# Designing a minibinder for a bacterial DUF465 domain-containing protein

The starting design was an 82-residue helical minibinder whose first helix lay along the target, a bacterial DUF465 domain-containing protein. All structures and binding outcomes described here were computed, not measured.

Target sequence: MSFVLEKHWDRLLKEIAACEVAVREIETDLRLRAMSNDASDRELALLRRLKHEKADLLYRCQNLREAFIALLGKSSIAAE

Starting design: PTEYERQALAALLELALLRLAAHDHAKRYRAYRREFPSPGRPSREELEEKERGEREAAETRRELRELERQYAEAEREARERA

This is the structural model for those sequences.
């Protein structure tokens, strides 16, 4: 079990990094569209929603990271 | 199965679900960019990332089905012990 968790730990860290990058990309996209004066209110609202959804995914991944830390700590102690 | 094993399976299940949600979100953002274009066009690098994402999502869906089976079995066994 702990070996499987360690393998997936790397996947979780990569997902967190990818989400961080994605949030920044969407934030930049939103700023550029907002500055252009060509974007409709609907266009901007949809992009803001996409940003918030990715930020929520990032937050949930970060919470899961804490759960993984706790489980990996327990695996070294509760080997029975 | 122990409580530790159930918690570990739940964490792995949650990770699989989050990875699939992130993949779906990436698809929705690509669809948004197609509907509301900005300067620039898809690069070879961007297309390679899309293809890689699809392969990873397929693998994750298979893993999710297996994790769901293992979790259900672990939960059933815990109930029988109680």

At one end of that helix, binder Y4, A8 and A11 covered a mostly nonpolar target patch including M1, L5, F68 and L71. In the middle, binder L15 and L18 met target L64 and its neighbours. Further along, binder H25, R28, Y29 and Y32 lined the surface around target L47 and L50. From the second helix, binder E63 formed a salt bridge with target R11.

## 1. Y4->N and A11->I

For the variant with Y4->N and A11->I, predicted affinity held steady relative to the starting design. Binder Y4 had covered target M1, L71, K74 and S75, whereas the smaller asparagine kept only L71. Isoleucine at binder position 11 extended alanine's contact with target F68 to L64, A67 and L71. The gain may have offset the loss, and neither mutation was kept.

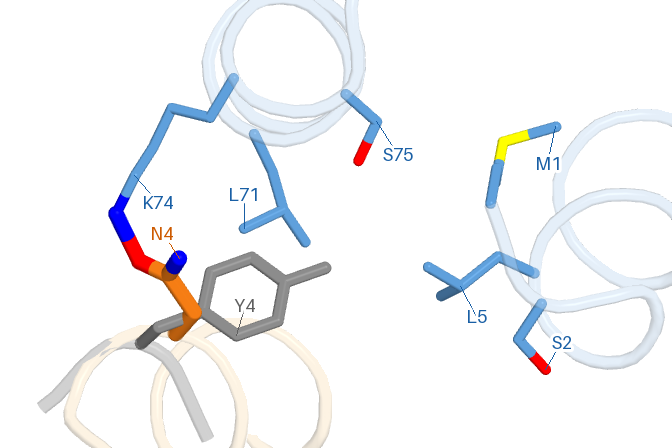
Y4->N near target M1, L71, K74 and S75, with the old side chain gray, the new one orange and target residues blue. Throughout, dashed lines are the polar contacts of just the one model drawn; some don't hold up in repeat predictions, and the text doesn't count them.

## 2. A16->P, R19->K and D24->E

With A16->P, R19->K and D24->E engineered into the binder, the target was predicted to find it an unchanged partner. Binder positions 16 and 24 had no lasting target contact before or after. Binder R19 had sat near target R11, another positive charge, and lysine avoided that pairing while still touching target E15. Any relief went undetected, and the starting design stayed.

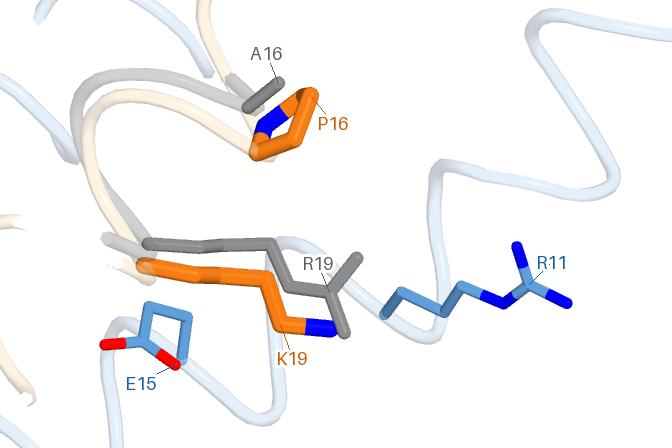
R19->K and A16->P, shown with target R11 and E15.

## 3. E5->L, R19->Q and Y29->N

With E5->L, R19->Q and Y29->N, the modelled complex seemed just as tightly bound. Binder position 5 only grazed target M1 either way, and neutral Q19 hydrogen-bonded to target R11. Binder N29 gave up tyrosine's contacts with target I26 and L47 and its hydrogen bond to D29. These changes may have cancelled, and none was kept.

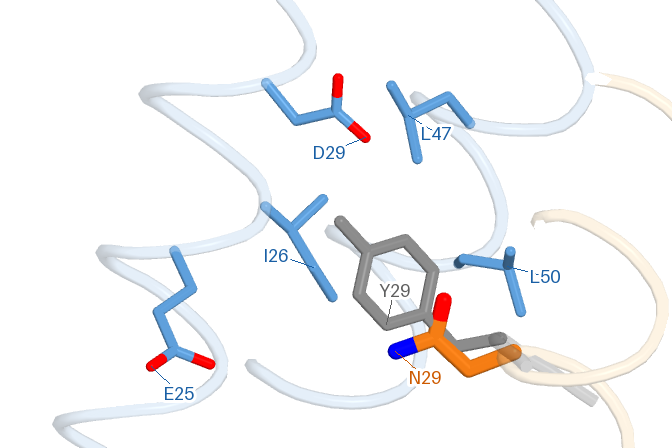
Y29->N beside target I26, D29, L47 and L50.

## 4. L9->F and A11->T

Predicted binding after L9->F and A11->T was on par with that of the best design so far. Binder F9 lost leucine's contact with target M1, while binder T11 reached target L64 and L71 as well as F68. Position 11 again had room for a branched side chain without evident benefit, so the design was unchanged.

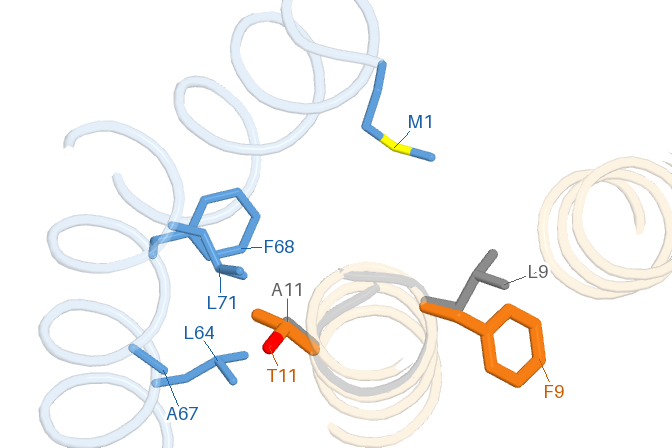
A11->T and L9->F with target M1, L64, F68 and L71.

## 5. Y4->R, L15->F and R19->K

According to the prediction, Y4->R, L15->F and R19->K made the binder no better or worse at holding the target. Binder R4 hydrogen-bonded to the backbone of target A70 and L71 but left M1, K74 and S75. Binder F15 kept leucine's contacts with target H8, L12 and L64 and added R11 and E15, which binder K19 now left largely alone. The set was dropped.

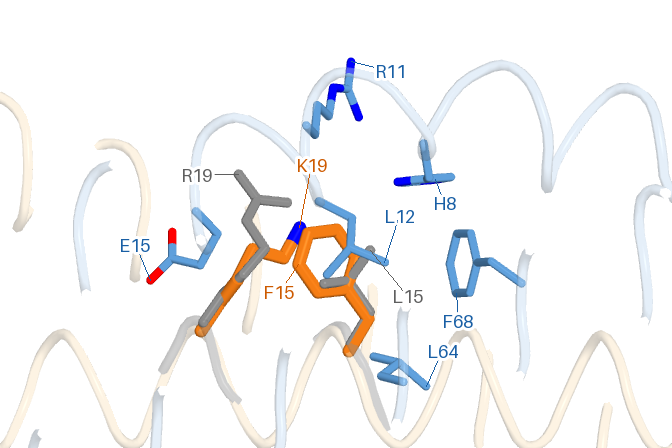
L15->F and R19->K among target H8, R11, L12, E15 and L64.

## 6. E14->T and A21->S

Binding was modelled for E14->T with A21->S, which neither helped nor hurt. Binder T14 rested against target L64 as glutamate had, and binder S21 turned a glancing contact with target L57 into a firmer one. The interface changed little, and neither mutation was carried forward.

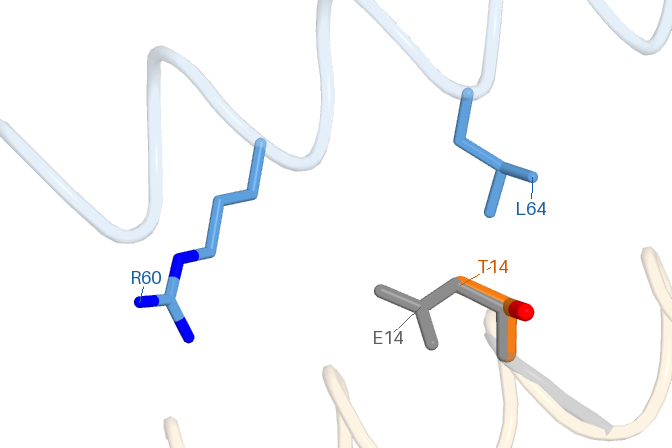
E14->T next to target R60 and L64.

## 7. Y4->W, E5->W and L18->A

For the variant with Y4->W, E5->W and L18->A, computed affinity stayed level. Binder W4 kept tyrosine's partners and added target L5 and a hydrogen bond to the L71 backbone, while binder W5 settled against target M1. Binder A18 was too short to keep leucine's hold on target R60, C61 and L64. The large rings may have compensated, and the set was not adopted.

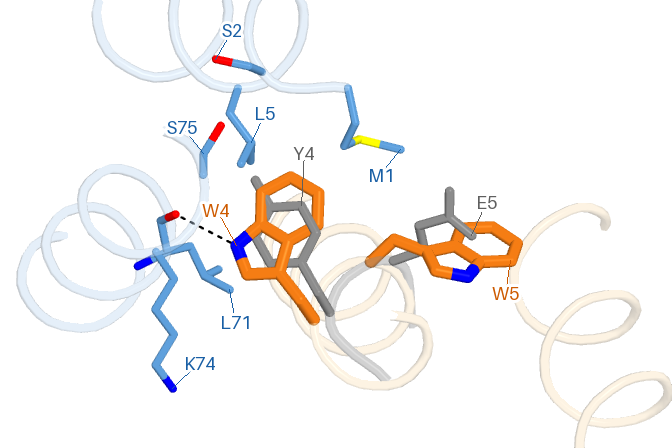
Y4->W and E5->W around target M1, L5, L71, K74 and S75.

## 8. L18->I, A22->Q and R33->L

Given L18->I, A22->Q and R33->L, the target was expected to find the binder neither a tighter nor a looser partner. Binder I18 preserved the contacts with target R60, C61 and L64, and binder position 33 stayed peripheral. The longer binder Q22 hydrogen-bonded to target K54 and lay against L57, while binder F36 lost target L46. The starting design remained the best so far.

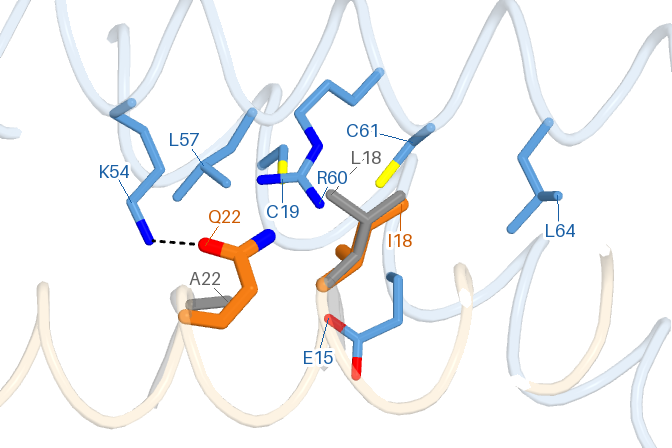
L18->I and A22->Q with target K54, L57, R60, C61 and L64.

## 9. A8->V, R19->K and E63->A

With A8->V, R19->K and E63->A, the modelled complex seemed more tightly bound. Binder V8 kept alanine's contacts with target M1 and L5 and also reached L71, plausibly filling this nonpolar patch better. Binder K19 removed the close positive pairing with target R11, while binder A63 gave up its salt bridge to that same residue.

R19->K had appeared in candidates 2 and 5 without a gain, which hints at valine or the combination, but no mutation was isolated. All three were carried forward into the new best design so far.

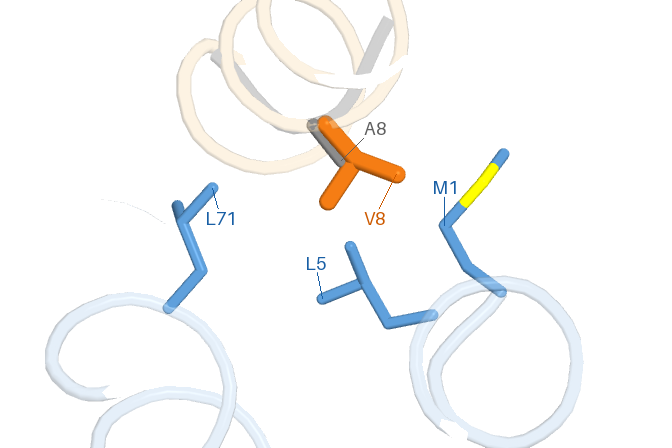
A8->V facing target M1, L5 and L71.

## 10. L15->F and K19->R

Computed binding after L15->F and K19->R matched that of the best design so far. Binder F15 again added target R11 and E15 to leucine's contacts. Arginine at binder position 19, however, brought positive charge back beside target R11 and lost E15. That may have masked a benefit from the ring, and neither mutation was retained.

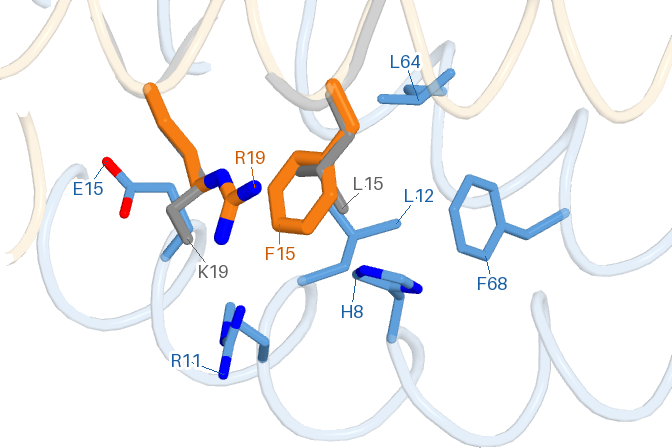
L15->F and K19->R near target H8, R11, L12, E15 and L64.

## 11. E14->L and H25->Y

According to the prediction, E14->L and H25->Y made the binder far worse at holding the target. Binder L14 lost the salt bridge that glutamate now made with target R60, and only brushed L64. Binder Y25 kept histidine's contacts, including the hydrogen bond to the target L50 backbone, and also reached V23, I26 and L57.

Further along the helix, binder V8, L12 and L15 lost target L5, H8 and L12, respectively. The larger ring may have shifted the helix, though the pair was not separated. Both mutations were discarded.

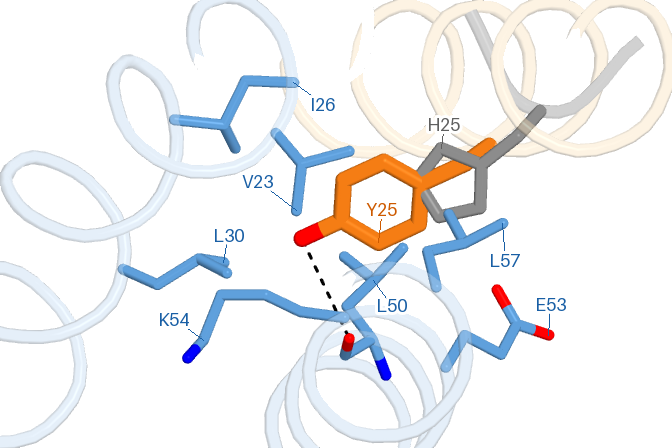
H25->Y among target V23, I26, L50, E53, K54 and L57.

## 12. R33->K and F36->T

Binding was computed for R33->K with F36->T, which made no clear difference. Binder K33 eased away from the similarly charged target R33. Binder T36 lost phenylalanine's contact with target L46 but kept E43 and a hydrogen bond to target R33. This edge seemed to tolerate a small polar residue, and the best design so far stood.

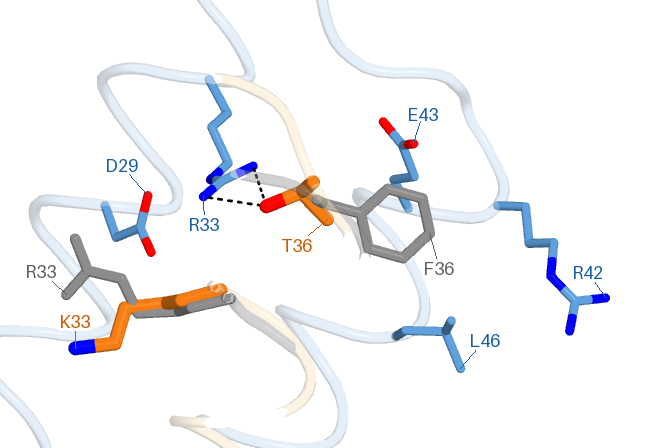
F36->T and R33->K with target D29, R33, E43 and L46.

## 13. L15->T and R28->E

For the variant with L15->T and R28->E, predicted affinity declined. Binder T15, shorter and more polar than leucine, lost target L12 and only skimmed H8 and L64. Binder E28 gained a salt bridge with target R49, but it left L50 and put a negative charge beside E53, arginine's former partner. Either change could have caused the decline, and both were dropped.

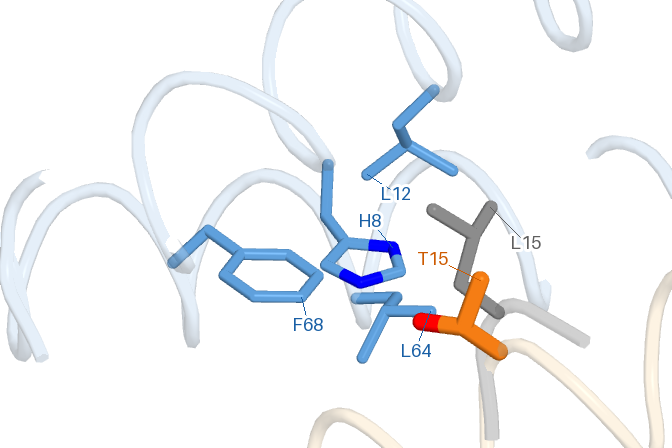
L15->T opposite target H8, L12, L64 and F68.

## 14. L15->F and P37->I

With L15->F and P37->I built in, the target was predicted to find the binder a tighter partner. Binder F15 spanned target H8, L12 and L64 as leucine had, plus R11 and E15. Binder P37 had hardly reached target R33, whereas isoleucine lay against both D29 and R33. Binder Y4 also gained a hydrogen bond to the target L71 backbone.

Candidates 5 and 10 had carried L15->F without a net gain, so I37 or the pairing may have mattered. Both mutations were carried forward.

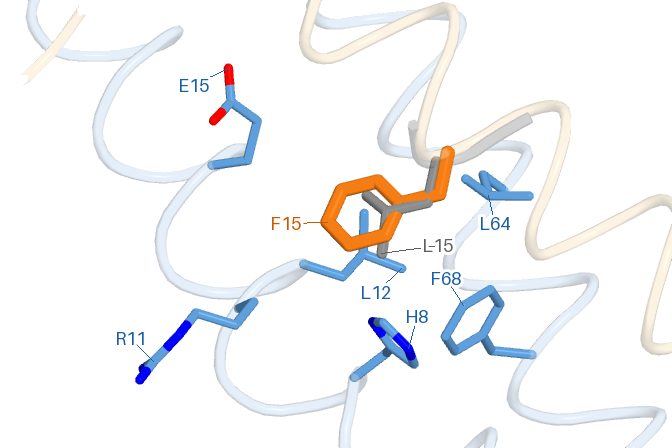
L15->F surrounded by target H8, R11, L12, E15 and L64.

## 15. E14->D, L18->Y and R28->K

With E14->D, L18->Y and R28->K, the computed complex seemed about as tight as the best design so far. The shorter binder D14 lost the salt bridge to target R60, and binder Y18 traded R60 for L57 while keeping C61 and L64. Binder K28 preserved the salt bridge to target E53 without crowding R49. None was kept, but the tolerated loss at position 14 suggests that H25->Y was the larger problem in candidate 11.

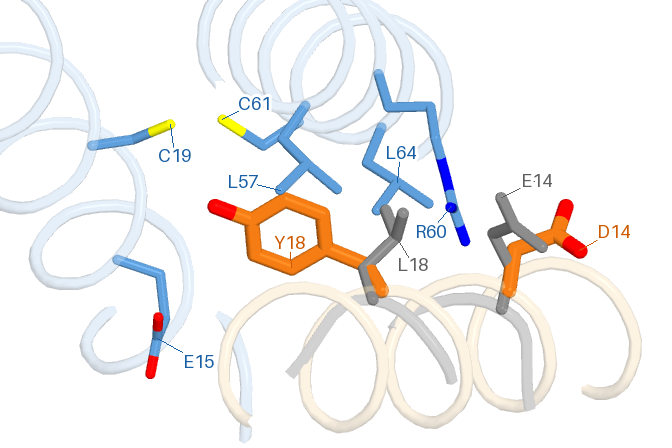
L18->Y and E14->D with target L57, R60, C61 and L64.

## 16. V8->I and F36->H

Predicted binding after V8->I and F36->H was level with that of the best design so far. Binder I8 kept target L5 and exchanged L71 for M1, which binder Y4 no longer touched. Binder H36 met target E43 as phenylalanine had. Contacts were mostly redistributed, and neither mutation was adopted.

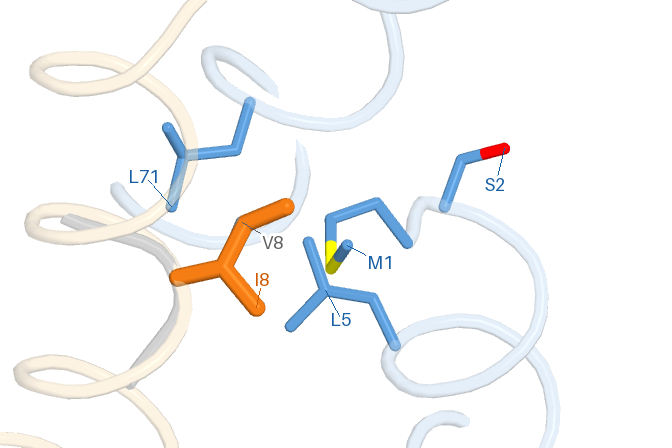
V8->I beside target M1, L5 and L71.

## The resulting design and what the target wants

The overall best was candidate 14, carrying A8->V, L15->F, R19->K, P37->I and E63->A. It was predicted to bind far better than the start, with a confidently modelled interface.

Final design: PTEYERQVLAALLEFALLKLAAHDHAKRYRAYRREFISPGRPSREELEEKERGEREAAETRRALRELERQYAEAEREARERA

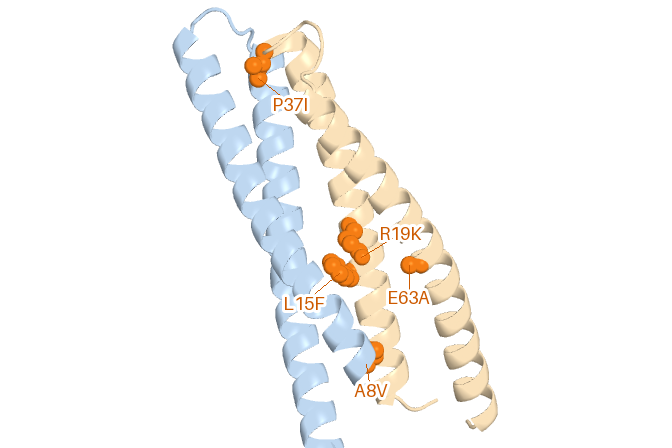
The final complex, with the target pale blue, the binder pale orange and side chains that differ from the start as orange spheres.

The predictions favored a largely nonpolar face along the binder's first helix. That meant a branched side chain at position 8 against target L5 and L71, a large hydrophobic one at 15 between target H8, L12 and L64, and isoleucine at 37 against target D29 and R33. Each arrived with other mutations, so their individual contributions remained uncertain.

Binder Y4 and L18 made broad contacts but could be replaced in combination with other changes, while Y32, never varied, covered target L46, L47 and L50. The favored design also kept histidine at 25 against target L50, a positive residue at 28 for target E53, and lysine at 19, clear of target R11.

The combinations to avoid, on these predictions, were tyrosine at binder position 25 with leucine at 14, and a small polar residue at 15 with a negative charge at 28.